The target was the hydrogenase maturation factor HybG from Kluyvera ascorbata.

Target sequence: MCIGVPGKIVAVGESIHEPAWVEINAIKRQINLSLVCENSPQELLGCWVLVHVGFAMSIIDEDEAGNIMEILKKISGEAIIP

Starting antibody Fv, with the heavy chain (HC) and light chain (LC) each numbered sequentially: VH: QVQLKQSGPGLVQPSQSLSITCTVSGFSLTEDDVHWVRQSPGKGLEWLGVISYSGSTHYNTPFTSRLSINKDNSKSQVFFKMNSLQSNDTAIYYCAREKIRTMPIIDYWGQGTLVTVSA VL: DILLTQSPVILSVSPGERVSFSCRASQSVDQNLHWYQQRTNGSPRLLIKYSSTLESGIPSRFSGSGSGTDFTLSINSVESEDIADYYCQQDYDSIFTFGAGTKLELK

The predicted pose of the binder on its target:
Amino acid sequence: MCIGVPGKIVAVGESIHEPAWVEINAIKRQINLSLVCENSPQELLGCWVLVHVGFAMSIIDEDEAGNIMEILKKISGEAIIP
Amino acid sequence: QVQLKQSGPGLVQPSQSLSITCTVSGFSLTEDDVHWVRQSPGKGLEWLGVISYSGSTHYNTPFTSRLSINKDNSKSQVFFKMNSLQSNDTAIYYCAREKIRTMPIIDYWGQGTLVTVSA
Amino acid sequence: DILLTQSPVILSVSPGERVSFSCRASQSVDQNLHWYQQRTNGSPRLLIKYSSTLESGIPSRFSGSGSGTDFTLSINSVESEDIADYYCQQDYDSIFTFGAGTKLELK
């Protein structure tokens, strides 16, 4: 099952070409927002996304993120580390 | 102005627990993360773990079974607890703020707490 | 874990000299390499973030460079207040690590 890992966008740059950062279980990772950013990165600050191979693949809500994290934890047997 | 103030030094007997309170000001625990790092002659600077703005934690592998980091956002306090201390746990323990908004970076450190585990 | 190897262990220089500190990572950390200063009895102080960006309030005589595995901190004209230990730190991995440090002392 390859559904991506939920993460919350915690930092963005002024444009899509500057680094953006997601937090997954207290761990920060740079991500590319090009697949989900429609206007400006600032609109994505605080949003939940599915992360795959360094990209934000889709925007999800907090309930979806919680459900996916719970499923991933059951499959792996431990907290997800990106 | 960002400050992290740590509770004072401790003498701990072997196998007992260590507790340190880090009281922060100049930033909100709901916006930034707090890390714990210790410094000893044997291992130098050693990262122990983090509590994020959301309350999630991540611990360095050797400490996962005996380290617990908690916080109270309304009191601006972070609580560090480590169990089963031995003599090689003697070190200066620091809390440090990670600013996350622009580019995550640990920028401000507490004054350190000297912890001595009696031999 | 990512090992950071700092060299030399001790740098002994005269005031006004240029000095360079080396940090080598056991695997690529991209630009996720930061430099800290620690004076005797003090806490670490952030100098350089993300390899080359000078932290606000740090004198311009400090600079940093490098990417991947090889990183350098430089002071272009050492002053007496620069006597300290200097550490590199990586946050590329989920487990943060520090180098063992380089001590700067004056002749």

All structures and binding outcomes here were predicted by computation, and none was measured in an assay.

## Candidate 1

The edits were HC D33->Q and HC R101->I. HC D33 formed a salt bridge with target K28, close to the like charge of target E23, while HC R101 grazed target V10 and A11. Judged against the running best, still the starting design, the pair conferred greatly diminished predicted binding. The complex could not be modelled reliably. Losing the salt bridge may have outweighed any relief from repulsion, though neither edit was tried alone.

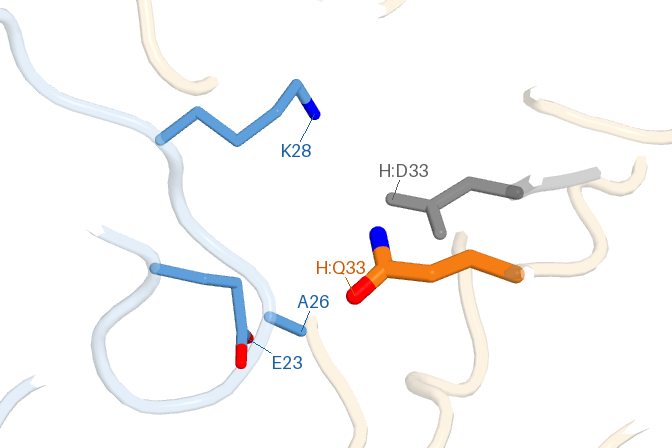
HC D33->Q beside target E23, A26 and K28, with the old side chain gray, the new one orange and target residues blue. Here and below, any dashes link polar atoms that lie close in one sampled model; some don't hold up in repeat predictions, and the text doesn't count them.

## Candidate 2

HC T102->Q and HC P104->R both fell in CDR-H3, where T102 brushed target A11 and W21, and P104 rested against target W21 and K28. Introduced into this binder, they were a large predicted setback, with no dependable placement on the target. Removing proline may have loosened the loop, and arginine would have brought positive charge near target K28.

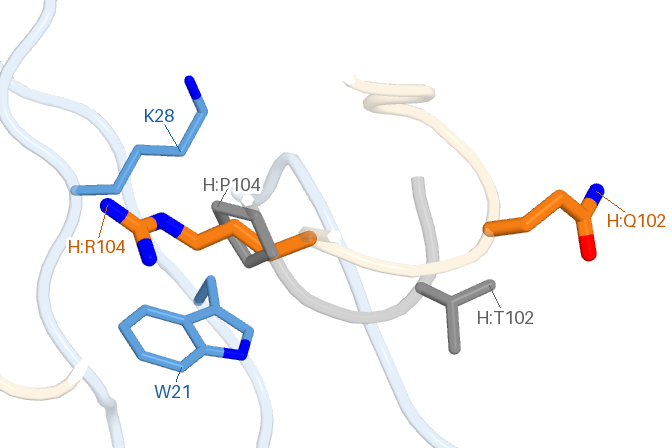
HC P104->R and HC T102->Q with target W21 and K28.

## Candidate 3

HC S54->Y replaced a CDR-H2 serine in light contact with target E23. With this edit, binding would probably be compromised. The binding geometry became uncertain, perhaps because the position had too little room for an aromatic ring.

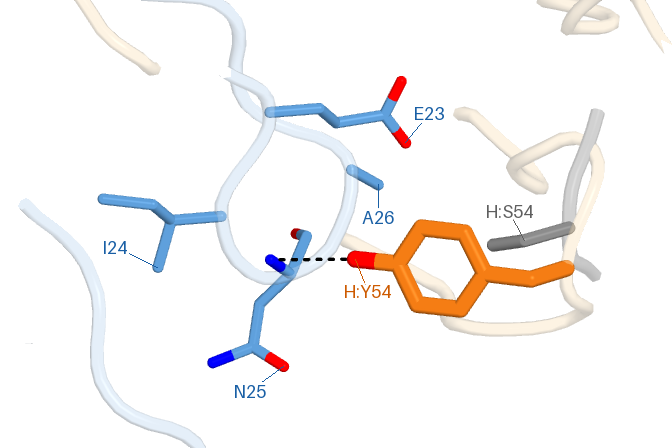
HC S54->Y with target E23, I24, N25 and A26.

## Candidate 4

HC P104->F was paired with LC N32->F. The proline lay against target W21 and K28, while the CDR-L1 asparagine had no lasting target contact. Compared with the running best, the pair sharply reduced predicted binding. No trustworthy pose emerged. This second loss involving HC P104 suggested that its compact, rigid ring mattered, although the LC edit could also have contributed.

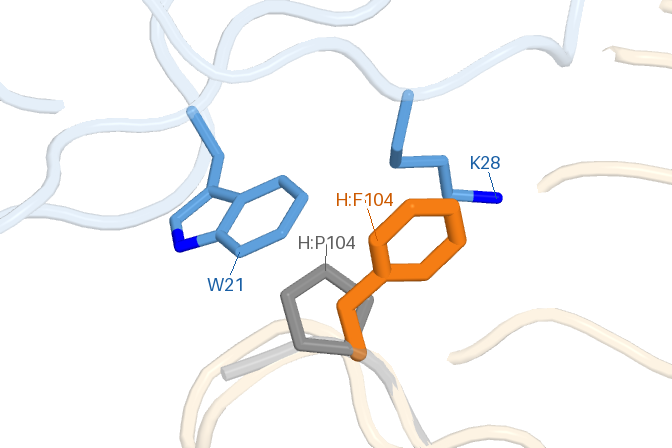
HC P104->F, laid onto the earlier design's pose, with target W21 and K28.

## Candidate 5

HC D33->Q returned, this time with HC E98->P in CDR-H3. Both original residues formed salt bridges with target K28. In this binder, the combination was a major setback for predicted binding. The model gave no reliable arrangement of the complex. Target K28 had probably been left without acidic partners, and the new proline may also have distorted the loop.

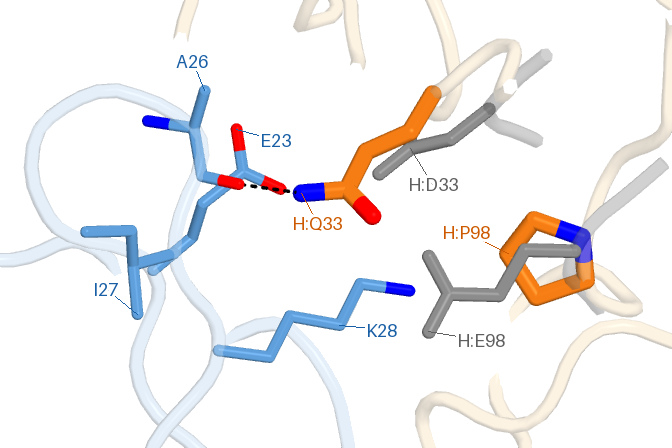
HC D33->Q and HC E98->P with target E23, A26, I27 and K28.

## Candidate 6

HC M103->L changed a CDR-H3 methionine that just reached target W21. If this edit were made, binding would be expected to weaken. The variant's position on the target was unresolved, so contacts offered no explanation. Possibly branched leucine fitted beside the tryptophan less easily than flexible methionine.

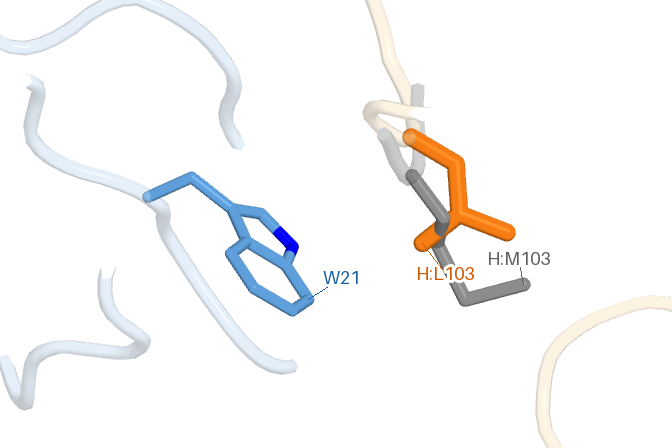
HC M103->L with target W21.

## Candidate 7

HC S56->N altered a CDR-H2 residue that sat against the target loop at N25 and A26. Judged against the running best, it conferred essentially no change in predicted binding and was not kept. The asparagine retained contact with target A26 but not N25. HC S54 gained a hydrogen bond to target E23, while HC E98 lost its bridge to target K28, and these shifts may have cancelled out.

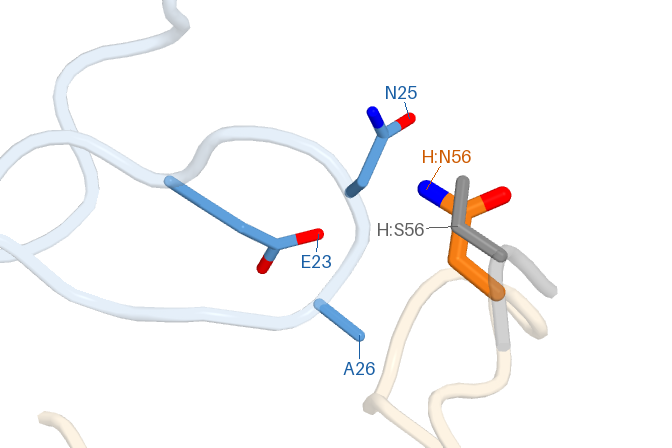
HC S56->N with target E23, N25 and A26.

## Candidate 8

The edits were LC Y50->S in CDR-L2 and LC I95->P in CDR-L3. The tyrosine leaned on target W21, and the isoleucine made no consistent target contact. Introduced together, they were a predicted improvement, and this candidate became the running best.

Neither new residue held a steady contact with the target. Elsewhere, HC W47 met target I27, HC V50 met target A26, and LC D93 formed a salt bridge with target R29. HC Y53 gave up its contact with target E23, as did HC S56 with target N25. Removing the bulky ring or stiffening CDR-L3 may have let the binder settle differently, but the two effects could not be separated.

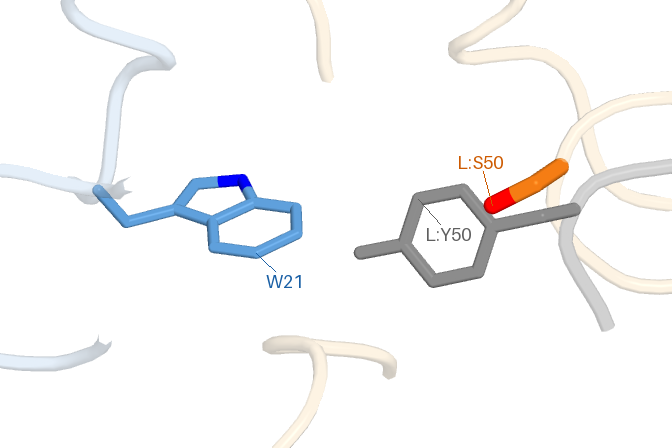
LC Y50->S with target W21.

## Candidate 9

HC D33->F was combined with HC I100->L. The aspartate still bridged to target K28 near E23, and the CDR-H3 isoleucine contacted target V10 and K28. With these edits, binding would probably be impaired.

The phenylalanine lay against target E23, and the leucine held only target V10. New contacts included a hydrogen bond from HC Y53 to target E23, but HC W47 and LC S94 left target I27, and HC V50 left target A26. The gains apparently did not make up for these losses and the missing salt bridge.

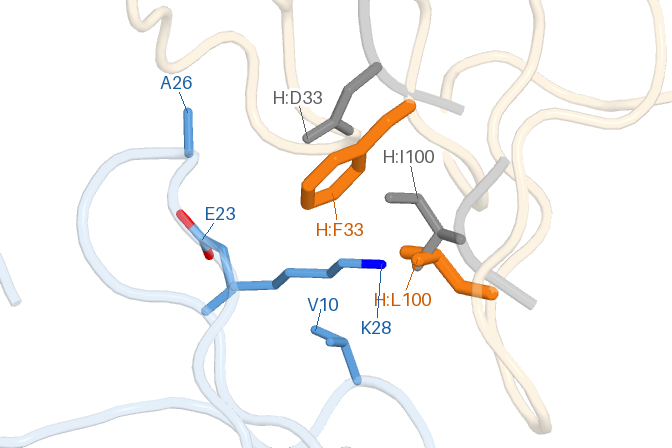
HC D33->F and HC I100->L with target V10, E23, A26 and K28.

## Candidate 10

HC D33->W replaced the same bridging aspartate, and HC T57->F replaced a CDR-H2 residue that skimmed target N25 and A26. Relative to the running best, the pair conferred diminished predicted binding.

The tryptophan spread across target E23, A26 and K28, while the phenylalanine remained marginal. Despite some added contacts elsewhere, HC W47 lost target I27, and HC V50 and S52 lost target A26. Aromatic bulk seemed a poor substitute for a charge that complemented target K28.

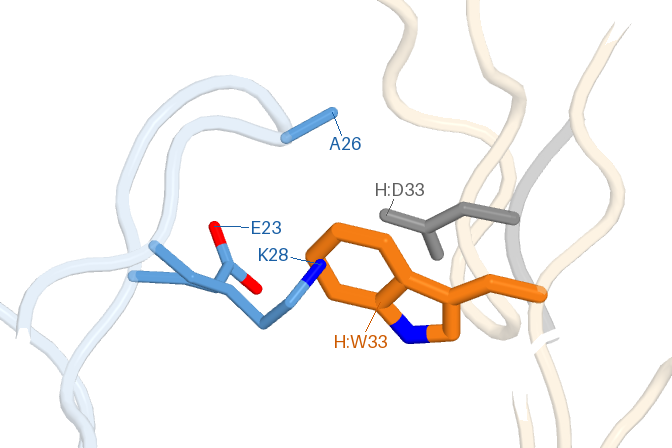
HC D33->W with target E23, A26 and K28.

## Candidate 11

HC S56->G removed a side chain that by now only brushed target A26. Introduced into this binder, it improved predicted binding and was carried into the new running best. Glycine made the same faint contact, so the contacts did not explain the gain. As asparagine had earlier been neutral here, the benefit may have come from glycine's backbone freedom more than from relief of crowding.

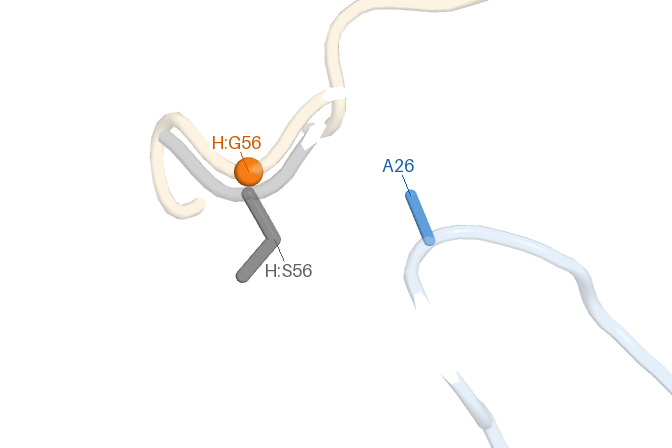
HC S56->G with target A26.

## Candidate 12

The edits were HC H58->F in CDR-H2 and LC S94->G in CDR-L3. The histidine rested on target I27, which the serine touched lightly. If both were made, binding would probably be about the same, and they were not retained. Both new residues stayed by target I27 and also reached target I81, the glycine only faintly. The extra hydrophobic contact may have added little, or one edit may have offset the other.

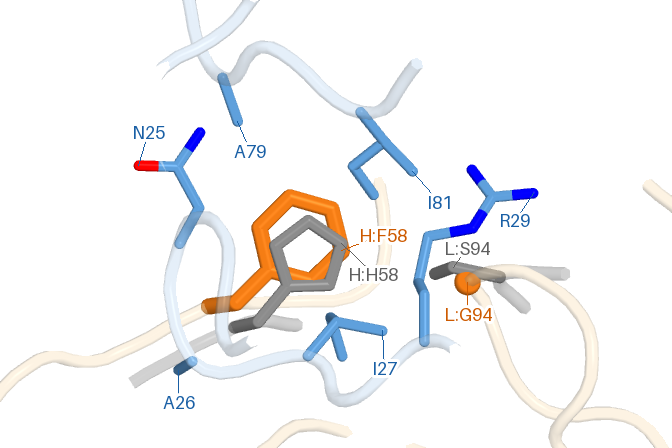
HC H58->F and LC S94->G with target N25, A26, I27, R29, A79 and I81.

## Candidate 13

HC T102->N came with LC F96->Y in CDR-L3. The threonine grazed target W21, and the phenylalanine sat against target I27. Judged against the running best, the pair conferred improved predicted binding and took its place. The asparagine lightly touched target A11, V12 and W21, while the tyrosine kept a ring on target I27. These small changes did not clearly explain the gain, and neither edit could be credited alone.

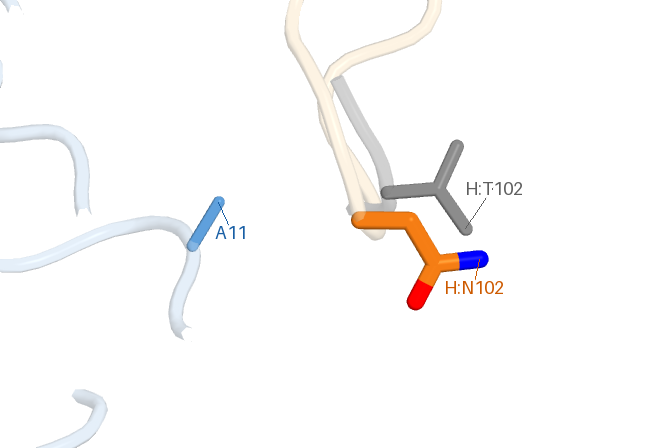
HC T102->N with target A11.

## Candidate 14

HC S52->K and HC T57->S both lay in CDR-H2, with S52 against target A26 and T57 at the fringe of target N25 and A26. In this binder, they were a severe setback for predicted binding. No credible pose was obtained. A long lysine may have crowded the target loop or been repelled by target K28, though the role of the other edit was unknown.

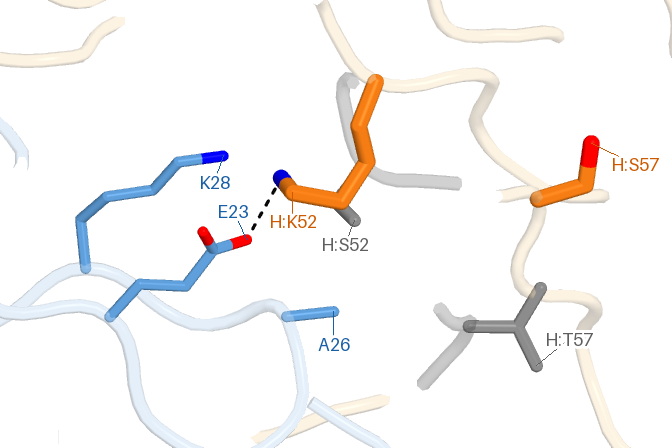
HC S52->K and HC T57->S with target E23, A26 and K28.

## Candidate 15

HC Y53->D was paired with HC P104->V. The CDR-H2 tyrosine covered target V10, and the proline contacted target W21 and K28. With these edits, binding would be expected to fall substantially.

The aspartate left target V10 and bridged to target K28, close to the like charge of target E23. HC E98 lost its own bridge, and LC S94 lost target I27. Valine preserved the proline's contacts, so the likely costs were the uncovered V10, the rearranged charges or a less rigid CDR-H3.

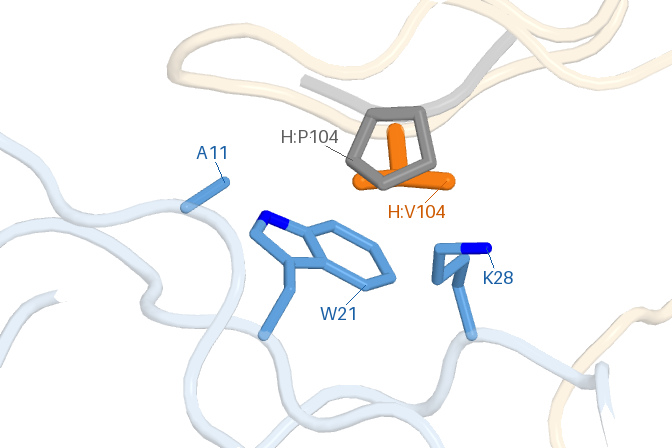
HC P104->V with target A11, W21 and K28.

## The resulting design

Candidate 13 was the overall best, carrying HC S56->G, HC T102->N, LC Y50->S, LC I95->P and LC F96->Y. Its predicted binding was far better than the starting design's, with moderate confidence in the modelled interface.

Final sequences: VH: QVQLKQSGPGLVQPSQSLSITCTVSGFSLTEDDVHWVRQSPGKGLEWLGVISYSGGTHYNTPFTSRLSINKDNSKSQVFFKMNSLQSNDTAIYYCAREKIRNMPIIDYWGQGTLVTVSA VL: DILLTQSPVILSVSPGERVSFSCRASQSVDQNLHWYQQRTNGSPRLLIKSSSTLESGIPSRFSGSGSGTDFTLSINSVESEDIADYYCQQDYDSPYTFGAGTKLELK

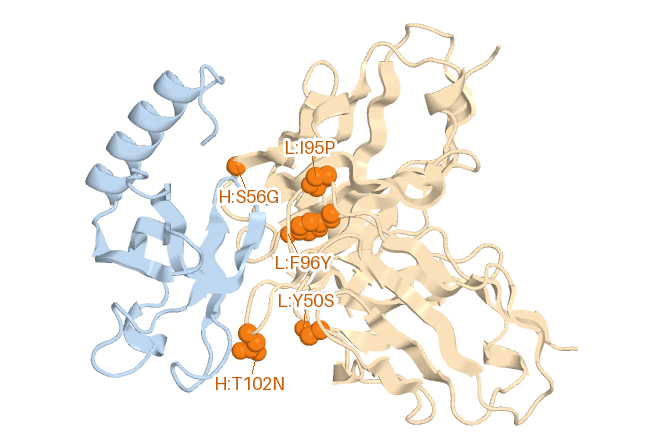
The whole final complex, with the target pale blue, the binder pale orange and side chains that differ from the start as orange spheres.

## What the target wanted

The predictions favored acidic partners for the target's basic strand residues: HC D33 and E98 for K28, and LC D93 for R29. They also favored nonpolar or aromatic cover, with HC Y53 and I100 on target V10, HC M103 and P104 on target W21, and HC W47, HC H58 and LC Y96 around target I27, alongside LC S94. Compact residues suited the target loop at A26, namely HC V50, S52 and G56.

The changes to avoid were bulk at HC S54, leucine at HC M103 and, probably, long positive side chains near target K28. Every candidate that replaced HC D33 or P104 lost predicted binding, although each also carried a second edit. Extra contacts alone were not enough, and the predictions favored designs that kept the K28 salt bridges together with the fit around target A26 and I27.